Mutating a minibinder against a Bacteroidales transposase

The target is an IS200/IS605 family transposase from Bacteroidales.

Target sequence, possibly a single domain: MSYTHLLYHLIFRPRYSRPAITEAHEKLLYHYIWGIVKAKGGVLYRIGGMPDHLHLLVQLPPTLSLSGFMHDLKLSTHYFLREHREEFPLFEGWGKSYGALTCSTRDKERVTAYIQNQKEHHRTTTLADELSGLWRENGWEAGAEQFLAD

Starting binder: DEERELIFVREIEDKNGEPAEIQKIITIHGGIKVTLQAILVDKNFEPLDESLIKTYPADVSAEEIIAWFEKADKELLARL

This is the structural model for those sequences.
Amino acid sequence: MSYTHLLYHLIFRPRYSRPAITEAHEKLLYHYIWGIVKAKGGVLYRIGGMPDHLHLLVQLPPTLSLSGFMHDLKLSTHYFLREHREEFPLFEGWGKSYGALTCSTRDKERVTAYIQNQKEHHRTTTLADELSGLWRENGWEAGAEQFLAD
Amino acid sequence: DEERELIFVREIEDKNGEPAEIQKIITIHGGIKVTLQAILVDKNFEPLDESLIKTYPADVSAEEIIAWFEKADKELLARL
């Protein structure tokens, strides 16, 4: 593999799409995730989302698989959220599924802006809508959201 | 043209109650073809068996992709 800077746009959500990432306190979780990514030798370019899902734009080192990273990230943040139940009272676990889109360096600025603007897009945009948008970019009508069903 | 991958991962347990994953990968080859792959991976992120693979022309429908993965999911789960 000649690419050593593979970027991932990651999307995952609390179990059953619960709005568990309380907006008033989301930065506690975001800062914690930044620390996890840094400790694992990765680079977190952007994190954002809604109470019912997260987006990360992350570069992983070549020695760390996406699956290994996501497993550890979900485990560590699960523990963190348990310790912060007053701030995140609706968290009862992460969903069993996640989605990822490989990104080139050319996509970095576009995806960063997309993630930064999540709150401004959010009232009518669900995870299902976002996935359907990516699906339609490739000529497909609908149905992508079922890949993230629990 | 660019190659893009959409990756969907579902966490499961194997027959011994150990963590495993079904990984579903859609590779889009820039208007040429679409490759679908379904892989069962163990707790060490090693494939447990041969992956299931299907290649379609670039104009494949969402319904065909979904149907293929539903069949692949059942087949992989049966291997547990």

Nothing here is measured in a lab: the structures and the outcomes are all computed predictions.

Consider L6→Y, which is predicted to improve binding. On the binder's first strand, L6 rests against target L101 and W135. Tyrosine keeps both contacts, reaches target N138, and hydrogen-bonds to that residue and to the backbone of target L134. Binder F8 also picks up target W135. The site seems to suit a side chain with a hydrophobic body and a polar tip. This candidate becomes the working design.

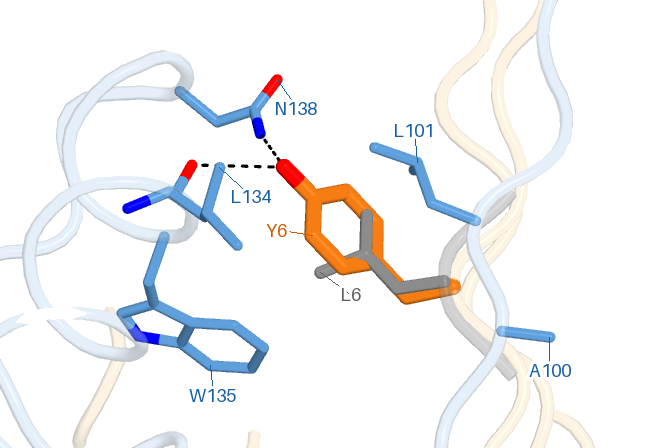
L6→Y, with the old side chain in gray, the new one in orange, and target L101, L134, W135 and N138 in blue. Dashes in these pictures mark polar contacts in a single prediction; a bond that most other predictions lack is treated as absent in the text.

Once I7→Y is made, the modelled interaction with the target is undermined. Binder I7, also on the first strand, touches target L66 and pairs its backbone with target A100. Tyrosine keeps both and adds packing against A100, so the contacts do not explain the loss. The working design is unchanged.

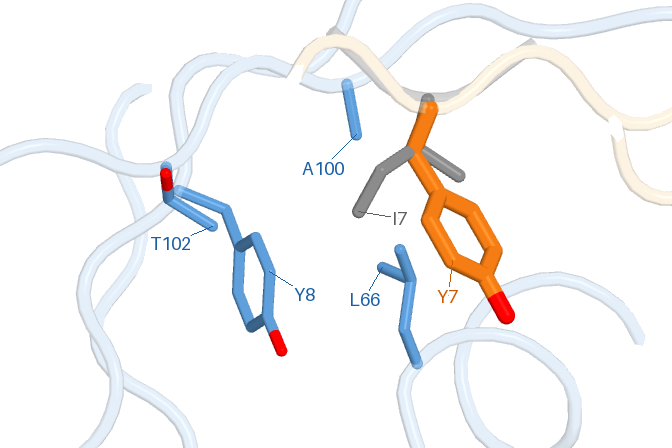
I7→Y beside target Y8, L66, A100 and T102.

Variant A62→R, modelled against the target, shows a loss in affinity. A62, in the binder's first helix, fits against target W135 and W140, whereas arginine only grazes target E141, A142 and G143. Binder Y6 loses its hydrogen bonds, and binder V60 loses its backbone bond to target W140. A long, charged side chain probably cannot settle where the methyl group fits. A62 stays.

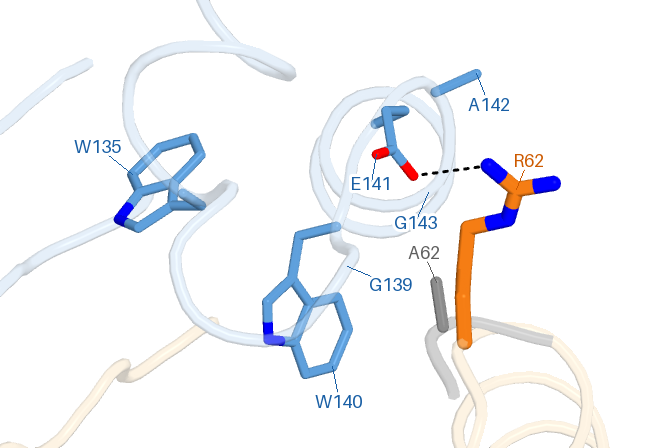
A62→R near target W135, W140, E141, A142 and G143.

For I7→Y/R10→Q, the predicted binding outlook is strongly negative. Binder R10, on the first strand, only brushes target K96, S97 and A149. The candidate cannot be placed reliably on the target, so there are no new contacts to read. Since I7→Y alone costs less, R10→Q appears to add to the damage. The pair is dropped.

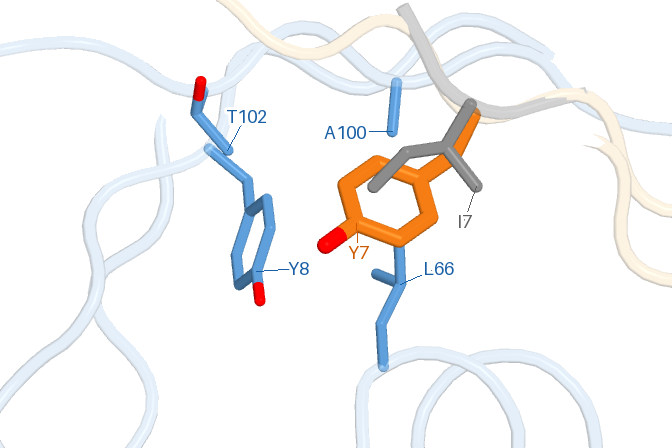
The I7→Y mutation of this pair, with target Y8, L66, A100 and T102.

The binder with R10→N/E11→Y is a much weaker predicted hit than the working design. E11, on the binder's first strand, forms a salt bridge with target K74 and meets target K96 through both packing and backbone pairing. Tyrosine removes the negative charge beside these lysines, a plausible cost, but no dependable complex emerges and the two mutations cannot be separated. Neither is kept.

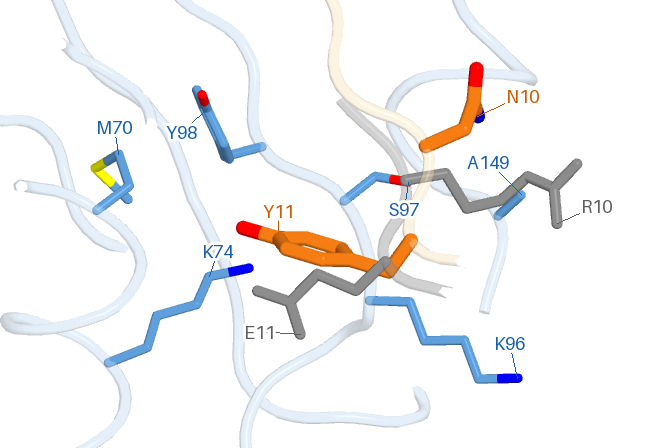
R10→N/E11→Y with target K74, K96, S97, Y98 and A149.

Consider F45→L, which is expected to worsen binding. From a binder loop, F45 lies over target S67 and G68. Leucine reaches only S67, and elsewhere binder R4 loses its salt bridge to target E137. A flat ring may cover the helix surface at a glycine better than a smaller, branched side chain can. F45 stays.

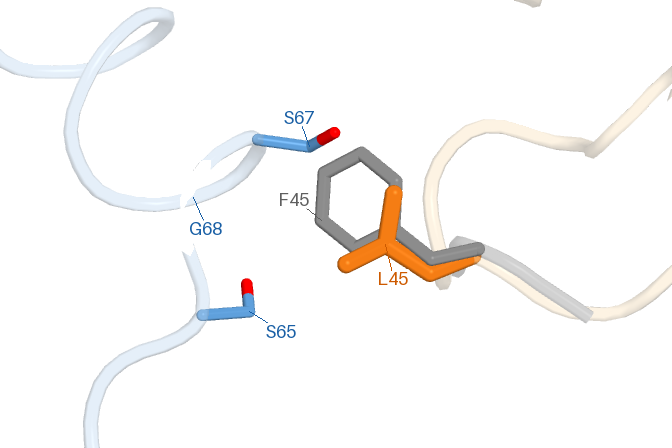
F45→L beside target S65, S67 and G68.

Once R4→H/F8→H is made on the first strand, the predicted interaction weakens. Binder H4 gives up the salt bridge to target E137 and only skims target T102 and D107. Binder F8 sits among target G99, W135, F147 and L148. Histidine keeps the last two and hydrogen-bonds to their backbones, but trades G99 and W135 for target S97. Packing also shifts nearby, with binder I66 losing target F147 and binder I26 gaining it. Lost charge, lost hydrophobic contact or both may outweigh the new bonds. The pair is dropped.

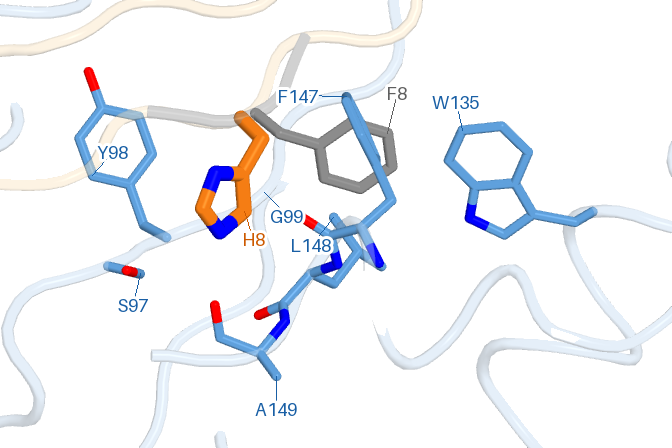
F8→H among target S97, G99, W135, F147 and L148.

Variant I7→Y/I28→V shows a gain in computed affinity. Binder Y7 keeps the contact with target L66 and the pairing with target A100, and V28, on the binder's second strand, meets target N138 and W140 as isoleucine does. The differences lie elsewhere: binder R4 gains a hydrogen bond to the target T102 backbone and packing against target E137, binder Y6 bonds to E137 too, and binder F8 leaves target W135. Because I7→Y alone is unfavorable, the gain seems to need I28→V, on its own or in combination; the smaller valine may let the first strand settle differently. Both mutations enter the working design.

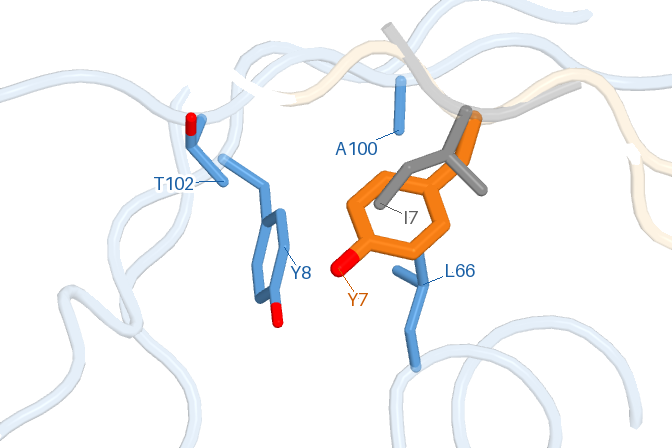
I7→Y from the I7→Y/I28→V candidate, with target Y8, L66, A100 and T102.

For R10→Q alone, the modelled binding outlook is strongly negative. Glutamine makes the same glancing approach to target K96, S97 and A149 as arginine, and the only contact lost is between binder V28 and target N138. That hardly explains so large a drop, though the positive charge could matter at longer range. R10 stays.

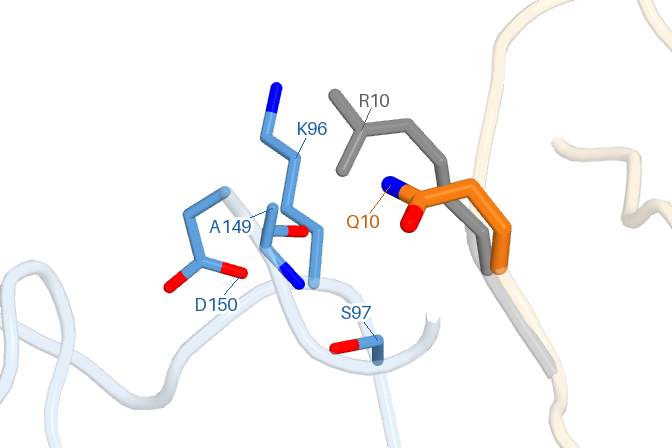
R10→Q near target K96, S97, A149 and D150.

The binder with Y6→F/V9→H is predicted to be a far weaker hit than the working design. Phenylalanine lacks the hydroxyl of binder Y6, which bonds to target L134, E137 and N138. Binder V9, on the first strand, pairs with and leans against target Y98, and histidine puts a larger, more polar group there. Either change could hurt, and the candidate's placement is too uncertain to tell which. Both are discarded.

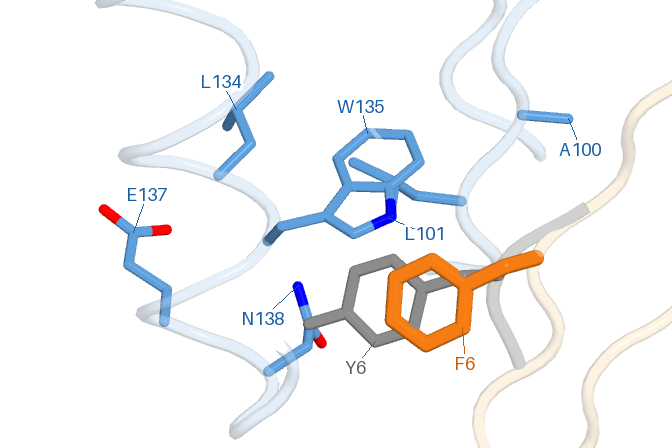
Y6→F with target L101, L134, W135, E137 and N138.

Consider E5→K, which improves predicted binding. This first-strand position hydrogen-bonds to target T102 through its backbone both before and after, so the contacts offer no explanation. One possibility is that reversing a negative charge on an acidic binder helps the overall electrostatics. K5 joins the working design.

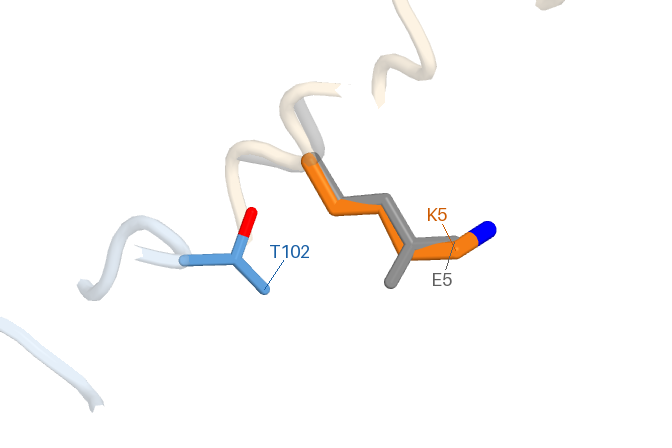
E5→K beside target T102.

Once K5→R/I65→H is made, the computed interaction is severely undermined. Binder R5 keeps the backbone bonds to target T102, and H65, in the binder's first helix, still touches target W140. Binder R4, however, loses its bond to the T102 backbone and its salt bridge and packing with target E137. A polar ring may be a poor substitute for isoleucine against tryptophan, but neither mutation is isolated here. The working design keeps K5 and I65.

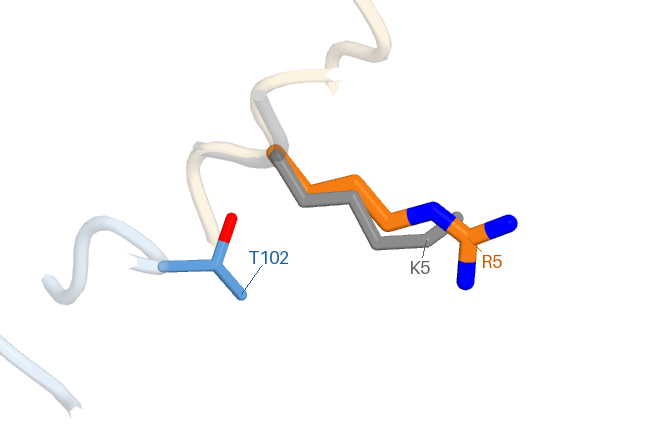
K5→R beside target T102.

Variant R4→V shows a large loss in predicted affinity. In the working design, R4 forms salt bridges with target D107 and E137 and bonds to the target T102 backbone, despite lying near the like charge of target R110. Valine scarcely reaches target T102 and N138. Binder Y6 and F8 gain some packing, but Y6 loses its bond to E137. The added packing apparently cannot replace the polar network. R4 stays.

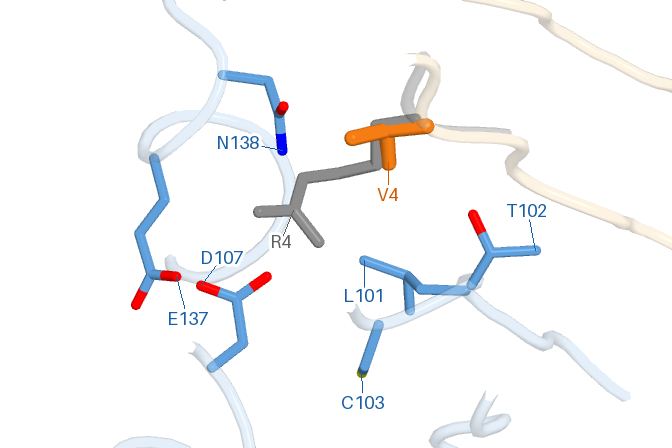
R4→V with target T102, D107, E137 and N138.

For R4→Y, the computed binding outlook is strongly negative. Tyrosine rests on target L101 but makes none of arginine's salt bridges or hydrogen bonds. Binder Y6 and F8 change contacts as they do with valine, and binder V28 loses target N138. With both a small and a large neutral residue faring poorly, the position seems to need positive charge on a long side chain. The mutation is dropped.

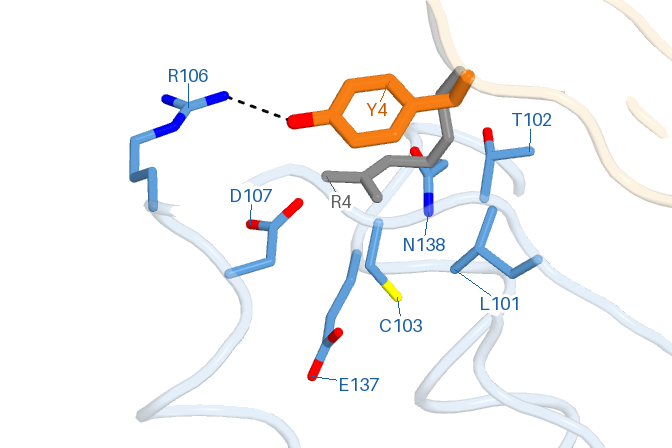
R4→Y with target L101, T102, D107, E137 and N138.

The binder with E11→Q/I26→V is a much weaker modelled hit than the working design. Glutamine is close to glutamate in shape but cannot form the salt bridge with target K74. Valine shortens the second-strand side chain that lies against target W135 and W140. No trustworthy bound structure results, so the loss cannot be assigned to either. E11 and I26 stay.

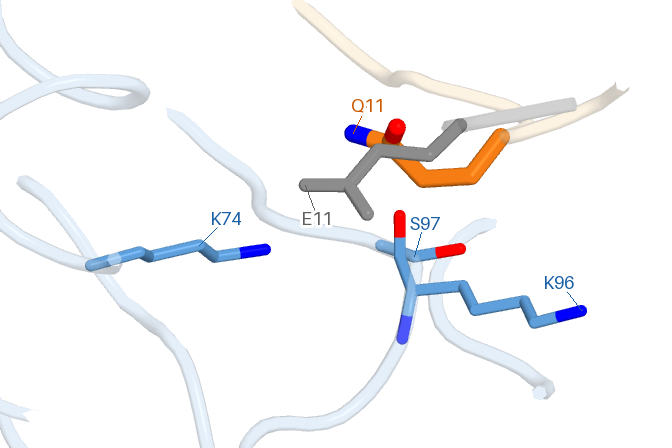
E11→Q laid onto the working design's pose, with target K74, K96 and S97.

Consider Y6→K/K24→L, which is predicted to worsen binding greatly. Lysine replaces the binder's ring against target L101 and W135 with a flexible, charged chain. On the second strand, leucine replaces binder K24, which lies against target F147. A charge in the partly hydrophobic site of Y6 could be costly, but the binding mode is unresolved and both mutations remain suspects. Neither is kept.

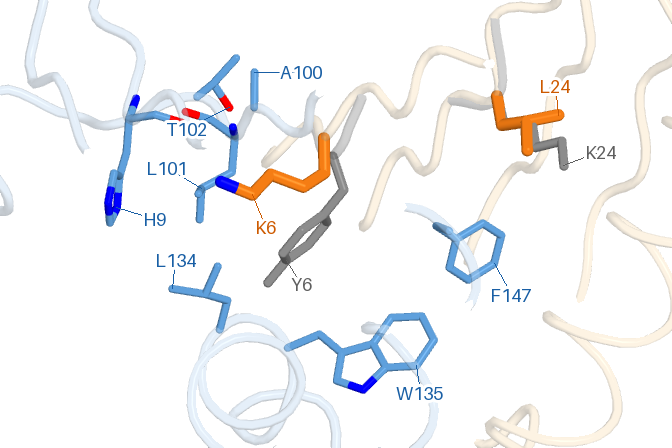
Y6→K/K24→L laid onto the working design's pose, with target L101, L134, W135 and F147.

Once R4→H/Y6→L is made, the expected interaction is sharply weakened, and the candidate has no well-defined position on the target. Binder R4 and Y6 both engage target E137. Histidine is shorter than arginine and mostly neutral, and a leucine side chain cannot hydrogen-bond. The result agrees with the earlier single mutations at both positions, without showing which matters more here. The pair is dropped.

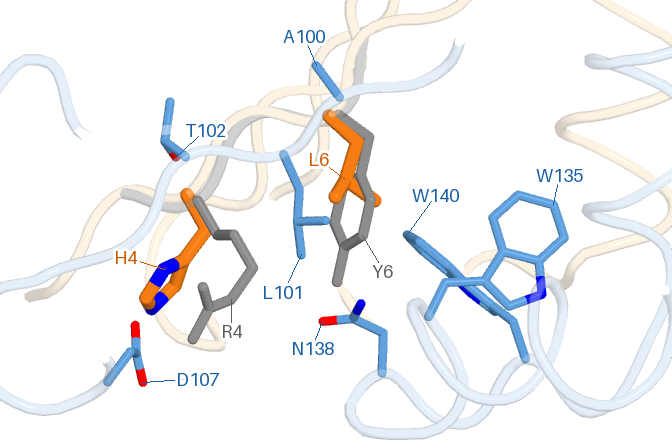
R4→H/Y6→L laid onto the working design's pose, with target L101, T102, D107, W135 and N138.

Variant E21→D shows a large loss in computed affinity. On the binder's second strand, both glutamate and the shorter aspartate make only marginal contact with target S67. Farther off, binder R4 shifts its packing from target E137 to target L101, and binder Y6 loses its bond to E137. The local contacts do not account for the size of the drop. E21 stays.

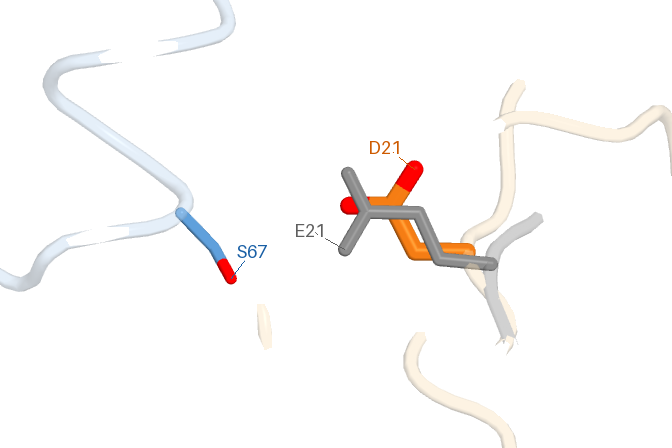
E21→D beside target S67.

The best design overall carries E5→K/L6→Y/I7→Y/I28→V. It is predicted to bind far better than the starting binder, and its interface is modelled with confidence.

Final binder: DEERKYYFVREIEDKNGEPAEIQKIITVHGGIKVTLQAILVDKNFEPLDESLIKTYPADVSAEEIIAWFEKADKELLARL

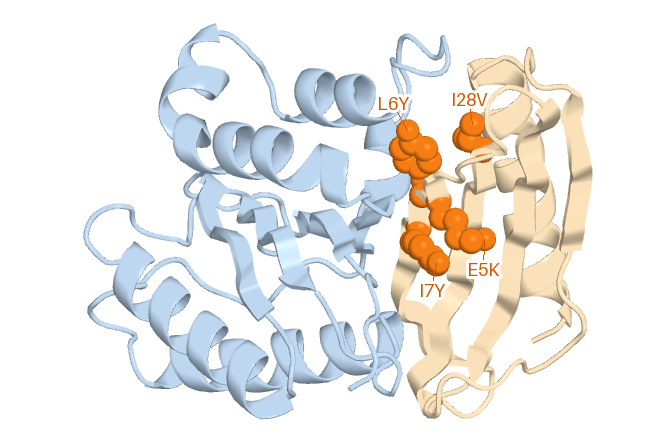
The whole final complex, with the target in pale blue, the binder in pale orange and the side chains that differ from the start as orange spheres.

The predictions favor a binder whose first strand pairs with the target backbone, with binder positions 5, 7, 9 and 11 meeting target T102, A100, Y98 and K96. On that strand they favor arginine at 4, reaching target D107 and E137, and tyrosine at 6, combining hydrophobic contact at target L101 and W135 with hydrogen bonds to target L134, E137 and N138. Lysine is preferred over glutamate at 5, while tyrosine at 7 is part of a gain only alongside valine at 28. Binder F8 and V9 supply hydrophobic contact and binder E11 pairs with target K74, although the case for keeping these three rests on double mutations.

Beyond the strand, the favored design covers target W135, W140 and F147 with largely hydrophobic side chains, among them binder I26, V28, I65, I66 and F69. It keeps a small alanine at binder position 62 and an aromatic ring at 45, over target S67, G68 and H71. The predictions disfavor neutral residues at binder position 4, a bulky charge at 62, loss of the ring at 45, and combinations that put polar groups into hydrophobic contacts. They also favor leaving binder R10 and E21 alone: both look almost idle at the interface, yet a modest substitution at either brings a large predicted loss.